Interviewer: The target is a retrovirus-related Pol polyprotein from Elysia marginata, possibly just one domain of it, and the binder is a nanobody.

Target sequence: MSSAAGPRNQQLFLTDSYSGRRFLVDTGAQVSAVPASRFDRRSGPNDNPLQAANGTTIATYGSRNVSLCFNGRTYTARLIVADIRQPLLGADFSGSIIYW

Starting nanobody: QVQLQESGGGSVQAGGSLRLSCVASGSIFSFYNFDWYRQAPGKQRELVAGINVDGNTLYGDFVKGRFTISRDNAKNTVYLQMDSLKPEDTAVYYCAAEHIWSSSDDPDYWGHGTQVTVSS

Modelled complex:
């Protein structure tokens, strides 16, 4: 799937072929994160919440080191488990994959 | 696309034990957390136990140490060992799966259920 280009605001997604999940590329985010599962939410949040740009606090539930595969290339990432709706790749992830 | 099939249910006297099994078909077992739920007639489905991909567990308050959830990743199987069974444990028991990165409030997949009946 090619990225869209144009004068309007465009979102870039990369699909991880290992998990099957689409990650939103958001270079404005400082960290990479994935949604908390029901298990995570029932287990309760950790003591390290995130701050969203609008000043709200986002609960977190730990982090995982994972292998991701985008466009046939394998990468290692530390993903924060958080109360978000969409897997996302932030500035902590290598920028080299964004433009290939 | 995970399919779940429970087995091991049946009838047992109070104080007895049963071991439920849930076999998951799918090449992505390692991306799923698993739960056991139960539902008695006229009651809401309730969480019995959960186990995440790392083997961490949680239990419903009513379990009080009587049940143990486990998973065998090599066999793609989740177990519920039920000891010290009581008549109030009588229910249909369901296996459920959720992706580790799902934001949903409900499990992604459900099994067909297996009946457990505990007589006094």
């Amino acid at each position: 799937m090619s990225s869209a280009a144009g004068p309007r605001n465009q979102q870039l997604f990369l699909t991880d072929s290992y998990s099957g999940r689409r990650f939103l590329v958001d270079t404005g985010a400082q960290v990479s994160a994935v949604p908390a599962s029901r298990f995570d939410r029932r287990s309760g949040p950790n003591d390290n919440p995130l701050q969203a740009a609008n000043g709200t606090t986002i609960a977190t539930y730990g982090s995982r080191n994972v292998s991701l595969c985008f466009n046939g290339r394998t990468y290692t990432a530390r993903l924060i488990v958080a109360d978000i709706r969409q897997p996302l790749l932030g500035a902590d992830f290598s920028g080299s994959i964004i433009y290939w | 696309q995970v399919q779940l099939q429970e087995s091991g249910g049946g009838s047992v006297q109070a104080g007895g034990s049963l071991r439920l099994s849930c076999v998951a078909s799918g090449s992505i077992f390692s991306f799923y957390n698993f739960d056991w739920y139960r539902q008695a007639p006229g009651k809401q489905r309730e969480l019995v136990a959960g186990i995440n991909v790392d083997g961490n567990t949680l239990y419903g308050d009513f379990v009080k140490g009587r049940f143990t959830i486990s998973r065998d990743n090599a066999k793609n199987t989740v177990y519920l060992q039920m000891d010290s069974l009581k008549p109030e444990d009588t229910a249909v028991y369901y296996c459920a799966a959720e992706h580790i990165w799902s934001s949903s409030d409900d499990p992604d997949y459900w099994g067909h259920g297996t009946q457990v009946t505990v007589s006094s």

With residues numbered sequentially along each chain, what does the site look like?

Designer: The target offers a short helix bearing Arg38, Phe39 and Arg42, strands carrying Arg21, Phe23, Val34 and Arg64, and a loop with Tyr18 and Ser19. Every structure and binding outcome here is a prediction, with no measurement behind it.

Interviewer: How does the nanobody fare with p.Phe31Leu in CDR1 and p.Leu58Met in CDR2?

Designer: It comes out behind the starting design in the prediction. Phe31 rests against target Tyr18 and Ser19, whereas the smaller leucine keeps only Ser19. Met58 adds target Arg38 to leucine's contacts with Phe39 and Arg42, but binder Asn33 and Tyr37 lose their hydrogen bonds to the target.

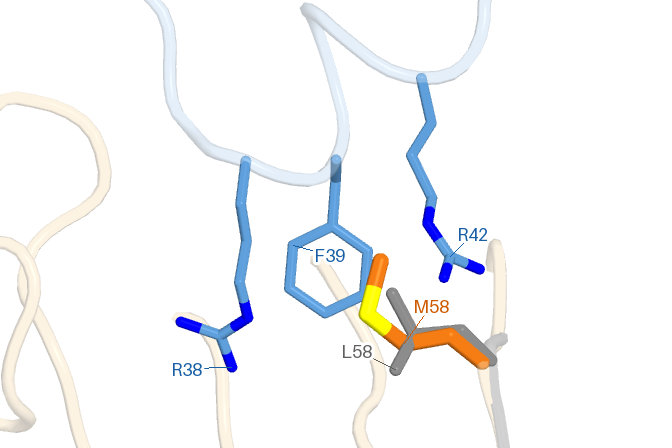
The p.Leu58Met substitution by target Arg38, Phe39 and Arg42, the old binder overlaid on the new pose, with the old side chain gray, the new orange and target residues blue. The close-ups each come from a single predicted structure, whose polar contacts are dashed; the text counts only contacts that most of the models share.

Interviewer: What about p.Ile51Val in CDR2 with p.Ser104Asn in CDR3?

Designer: The calculation disfavors it. Either residue at 51 only grazes target Phe39. Ser104 makes a backbone hydrogen bond to target Arg41, while asparagine finds no lasting partner, perhaps because the loop sits differently.

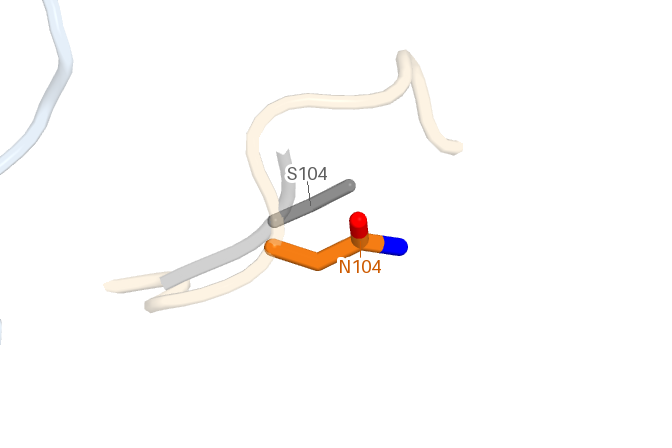
The p.Ser104Asn substitution, with no target residue near enough to draw.

Interviewer: And p.Asp35Gly in CDR1 with p.Glu98Leu in CDR3?

Designer: That variant is expected to be a weaker binder. Both original carboxylates form salt bridges with target Arg38, and Glu98 also hydrogen-bonds to Ser37 and the backbone of Arg38 and Phe39. Neither replacement holds a steady contact, suggesting that this end of the helix needs acidic partners.

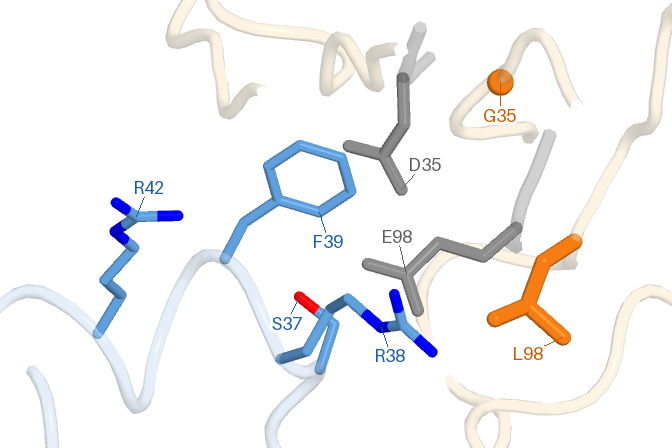
The p.Glu98Leu and p.Asp35Gly substitutions with target Ser37, Arg38, Phe39 and Arg42.

Interviewer: What happens with p.His99Phe and p.Ile100Glu in CDR3?

Designer: They are predicted to destabilize the complex greatly. Phe99 lies against target Arg21 as histidine does. Glu100 replaces a marginal contact with salt bridges to target Arg21 and Arg64, which looks attractive. Binder Asn33, Leu47 and Asn56 lose contacts, but the interface doesn't readily explain so large a drop.

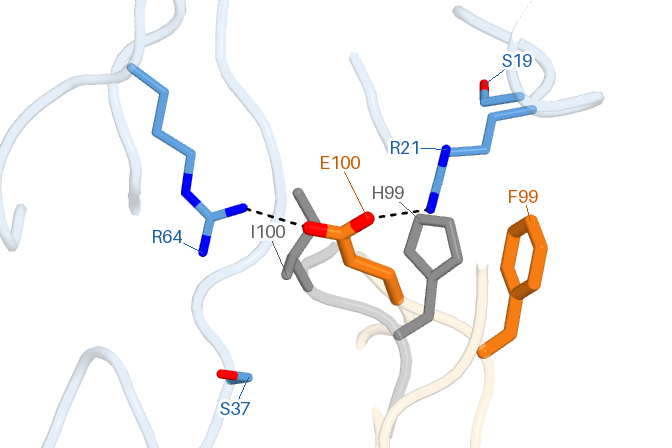
The p.His99Phe and p.Ile100Glu substitutions with target Ser19, Arg21, Ser37 and Arg64.

Interviewer: Staying in CDR3, how about p.Trp101His with p.Pro107Tyr?

Designer: This falls far behind in the prediction, with no reliable binding arrangement. Trp101 covers target Ser19, Arg21, Phe23, Val34, Val66 and Leu79, and Pro107 leans on Arg38. Histidine may be too small and polar for tryptophan's largely hydrophobic patch, though the bulky Tyr107 could also be responsible.

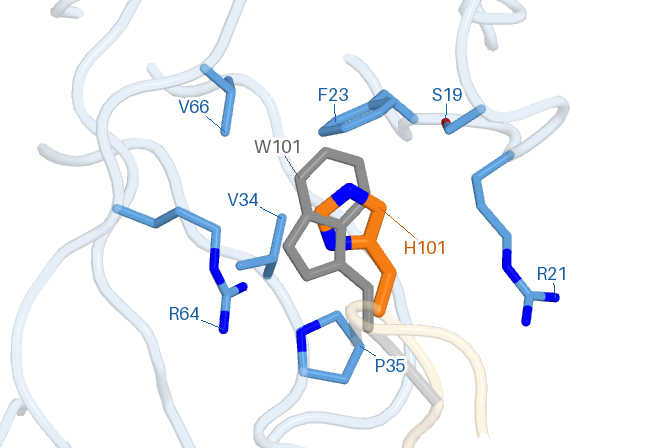
The p.Trp101His substitution with target Ser19, Arg21, Phe23, Val34, Pro35, Arg64 and Val66.

Interviewer: What do p.Phe31Asp and, in CDR2, p.Asp54Glu do?

Designer: A much weaker binder is expected, and its placement is uncertain. Aspartate puts a charge where Phe31 meets target Tyr18 and Ser19. Glutamate keeps the charge of Asp54, but its extra length might disturb the salt bridge to target Arg64.

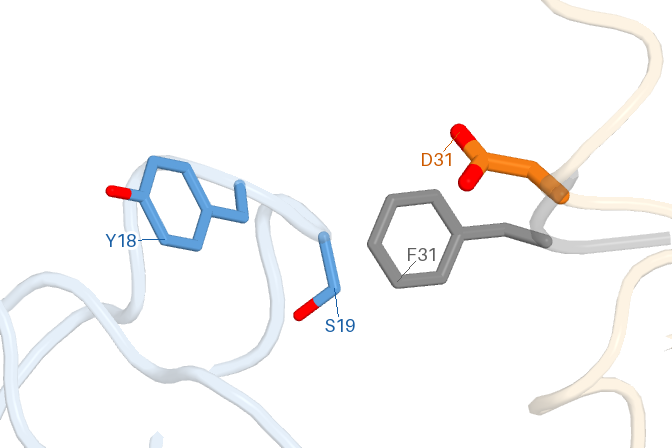
The p.Phe31Asp substitution with target Tyr18 and Ser19.

Interviewer: And p.Trp101Tyr with p.Pro107Gly?

Designer: That comes out ahead in the prediction and becomes the current lead. Tyr101 keeps target Ser19, Arg21, Phe23 and Val34 and reaches Leu68, giving up Val66, Leu79 and a backbone hydrogen bond to Arg21. Gly107 lets go of target Arg38. Elsewhere, binder Tyr32 gains a hydrogen bond to Arg21, and binder Tyr37 switches from Arg38 to Arg42. Tyrosine's ring seems sufficient for the patch and glycine may let CDR3 resettle, but their contributions can't be separated.

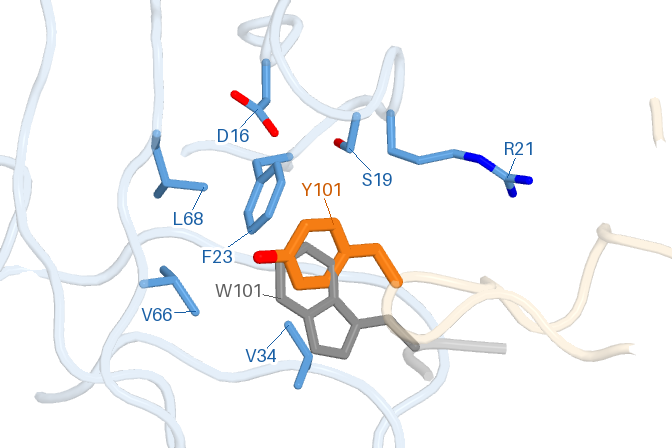
The p.Trp101Tyr substitution with target Asp16, Ser19, Arg21, Phe23, Val34, Val66 and Leu68.

Interviewer: On that lead, what of p.Phe31Ser with p.Ile51Lys?

Designer: The calculation strongly disfavors them. Ser31 trades the ring's packing for a hydrogen bond to the backbone of target Tyr18, and Lys51 stays at the fringe of Phe39. Binder Tyr32 loses its bond to Arg21. A small polar group may be poor compensation for the ring, and lysine may unsettle CDR2.

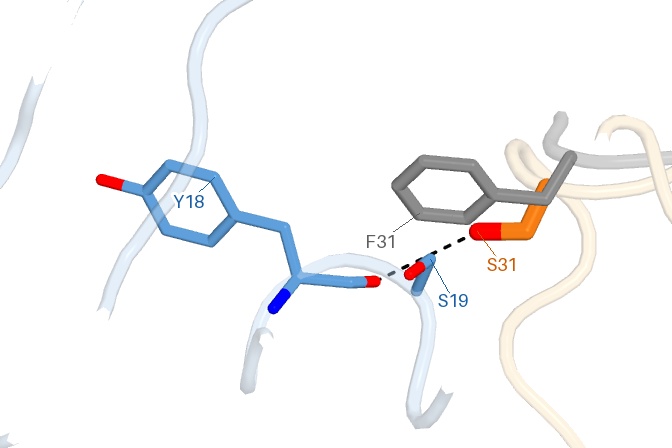
The p.Phe31Ser substitution with target Tyr18 and Ser19.

Interviewer: Suppose the pair is p.Ile51Tyr and p.Ile100Phe?

Designer: It trails the current lead by a wide predicted margin. Tyr51 still hardly meets target Phe39. Phe100 settles against target Arg64 and Val66, more contact than isoleucine makes, but binder Tyr101 loses its packing with Ser19 and Leu68, and Tyr32 its bond to Arg21. The substitutions may shift useful neighbors.

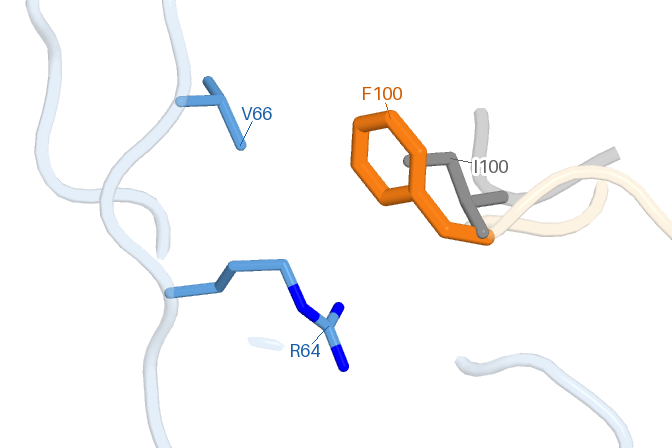
The p.Ile100Phe substitution with target Arg64 and Val66.

Interviewer: How about p.Phe31Asn with p.Asn52Asp in CDR2?

Designer: Substantial destabilization is predicted, and the binder shifts position. Asn31 leaves target Tyr18 and Ser19 to hydrogen-bond with the Ser67 backbone. Asp52 stays against target Phe39, but binder Asp35 and Tyr37 lose their links to Arg42. Phe31 may help set the binder's orientation.

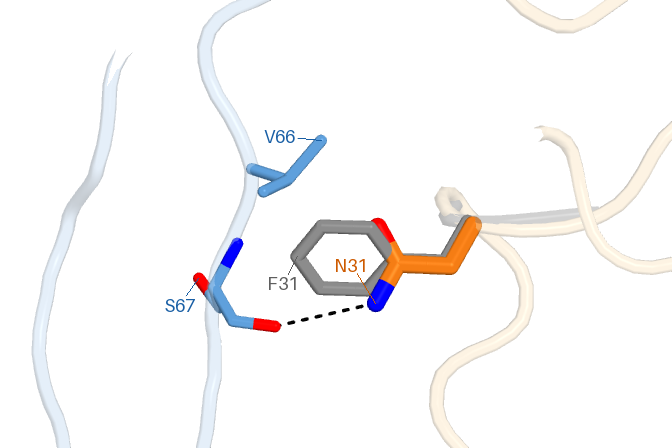
The p.Phe31Asn substitution with target Val66 and Ser67, the old binder overlaid on the new pose.

Interviewer: What about p.His99Leu with p.Ile100Gln?

Designer: This variant is expected to bind much more weakly. Leu99 maintains the contact with target Arg21, and Gln100, like isoleucine, only skims the surface. The losses lie elsewhere: binder Tyr32 with Arg21, Ser103 with Gln86, and Ser104 with the Arg85 backbone. The original pair may support the shape of CDR3.

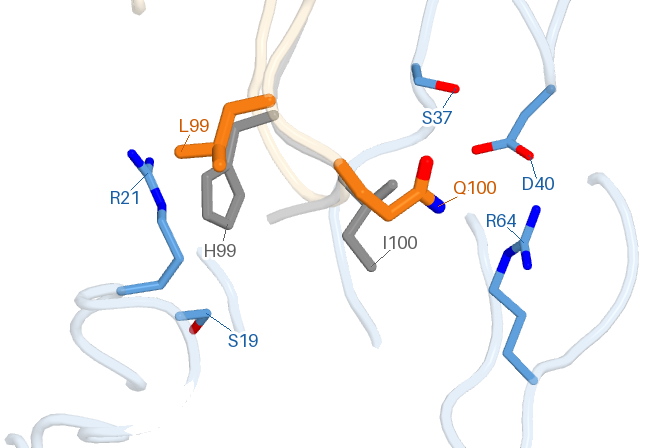
The p.Ile100Gln and p.His99Leu substitutions with target Ser19, Arg21, Ser37, Asp40 and Arg64.

Interviewer: And p.Asn52Phe with p.Glu98Gln?

Designer: They are heavily disfavored by the calculation, which finds no dependable pose. Glutamine resembles Glu98 in shape but lacks the charge for its salt bridge to target Arg38. Phenylalanine might also crowd the spot where Asn52 meets target Phe39.

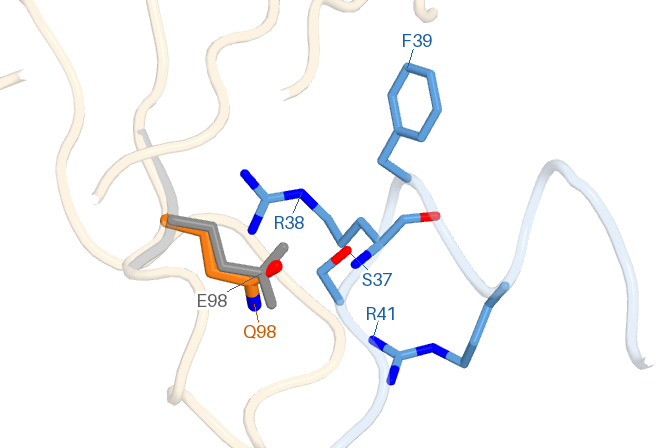
The p.Glu98Gln substitution with target Ser37, Arg38, Phe39 and Arg41, the variant overlaid on the earlier design's pose.

Interviewer: What about p.Ile28Tyr in CDR1 with p.Gly50Asp in CDR2?

Designer: They are predicted to stabilize the complex, and both carry forward into the new lead. Ile28 only brushes target Tyr18, whereas tyrosine lies across Tyr18, Ser19 and Gly20. Gly50 scarcely reaches target Phe39, while aspartate sits against it and forms a salt bridge with Arg42. Binder His99 also gains contact with Ser19. Each substitution plausibly fills an underused spot, one with a broad ring and the other with a complementary charge.

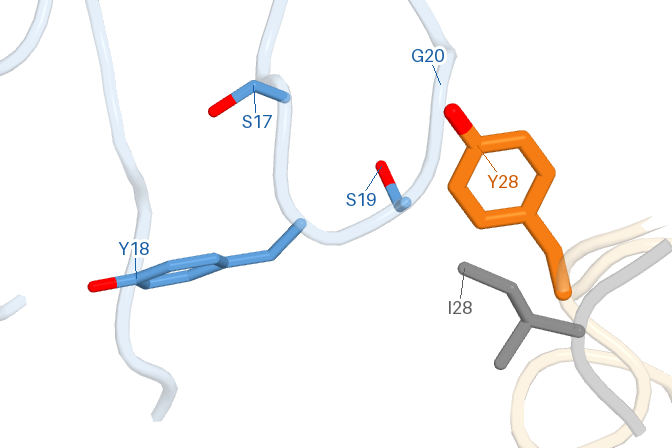
The p.Ile28Tyr substitution with target Ser17, Tyr18, Ser19 and Gly20.

Interviewer: From there, how do p.Asn33Asp in CDR1 and p.Tyr101Asn fare?

Designer: The prediction puts them far behind. Asp33 preserves the hydrogen bond to target Ser37. In the current lead Tyr101 covers target Ser19, Arg21, Phe23, Val34 and Leu79, but asparagine makes only glancing contact, and binder Tyr32 and His99 lose Arg21. An underfilled hydrophobic patch is the likeliest cause.

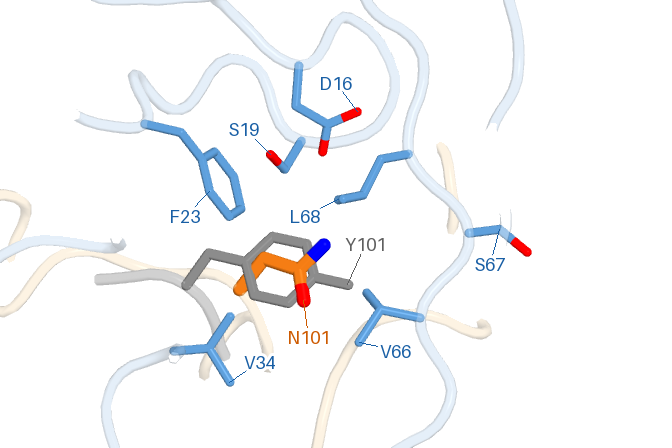
The p.Tyr101Asn substitution with target Asp16, Ser19, Phe23, Val34, Val66, Ser67 and Leu68.

Interviewer: And p.Tyr101Arg with p.Ser103Arg, both in CDR3?

Designer: Far weaker binding is expected, and no trustworthy pose emerges. The substitutions remove the ring from the patch and replace the small serine beside target Gln86. Both add positive charge near target Arg21 or Arg85, so repulsion may compound the lost packing.

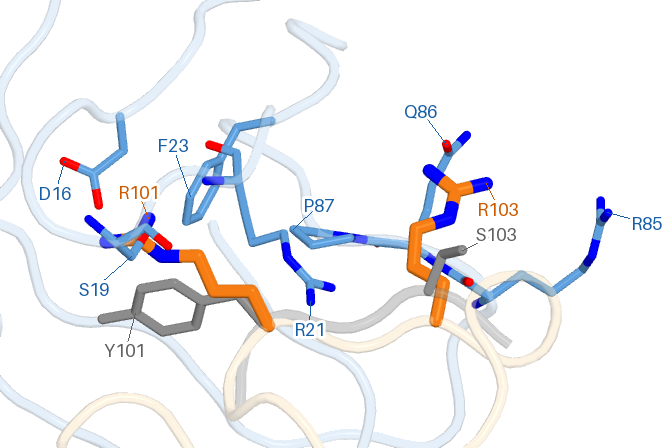
The p.Tyr101Arg and p.Ser103Arg substitutions with target Asp16, Ser19, Arg21, Phe23, Arg85, Gln86 and Pro87, the variant overlaid on the earlier design's pose.

Interviewer: What about p.Tyr28Met with p.Asn52Asp?

Designer: The calculation disfavors this variant. Met28 keeps target Tyr18 and Ser19 but misses Gly20, and binder His99 no longer rests against Ser19. Asp52 still touches target Phe39. Methionine may cover the loop less well than a flat ring, or the added charge may sit badly between binder Asp50 and Asp54.

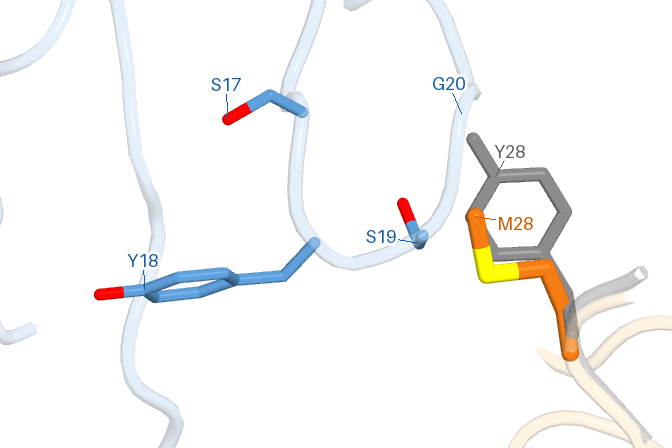
The p.Tyr28Met substitution with target Ser17, Tyr18, Ser19 and Gly20.

Interviewer: Which design is best overall?

Designer: The one carrying p.Ile28Tyr, p.Gly50Asp, p.Trp101Tyr and p.Pro107Gly. It comes out far ahead of the start in the prediction, with a confidently modelled interface.

Final nanobody: QVQLQESGGGSVQAGGSLRLSCVASGSYFSFYNFDWYRQAPGKQRELVADINVDGNTLYGDFVKGRFTISRDNAKNTVYLQMDSLKPEDTAVYYCAAEHIYSSSDDGDYWGHGTQVTVSS

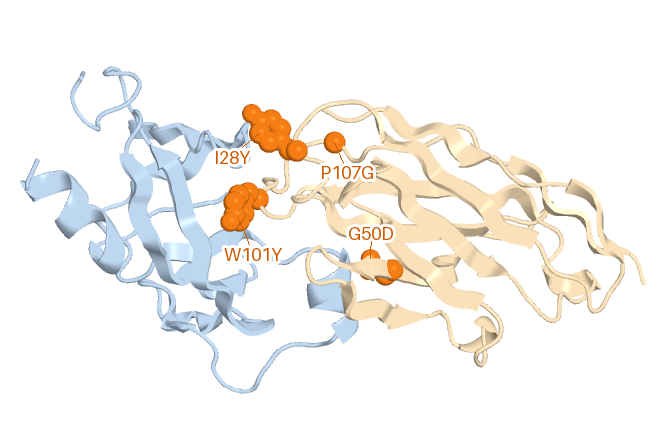
The whole final complex, target pale blue and binder pale orange, with side chains that differ from the start as orange spheres.

Interviewer: So what does this target want from a binder?

Designer: The predictions favor aromatic packing combined with well-placed acids, though paired substitutions make each position's role an inference. Binder position 101 suits a large aromatic side chain, tyrosine in the best design, over target Phe23 and Val34. Binder Tyr28 and Phe31 cover the Tyr18 loop, while Asn52, Asn56 and Leu58 surround target Phe39.

The target's arginines are met by binder carboxylates: Asp35, Glu98 and Asp108 for Arg38, Asp35 and Asp50 for Arg42, Asp54 for Arg64, and Asp106 for Arg21.

The calculations argue against neutralizing Glu98, replacing Phe31 with smaller residues, or putting histidine, asparagine or arginine at 101. Extra acid is no general remedy, since variants adding it at 31, 33, 52 or 100 all fall behind. They also favor leaving binder Ile51, His99 and Ile100 alone, even where a replacement offers new contacts.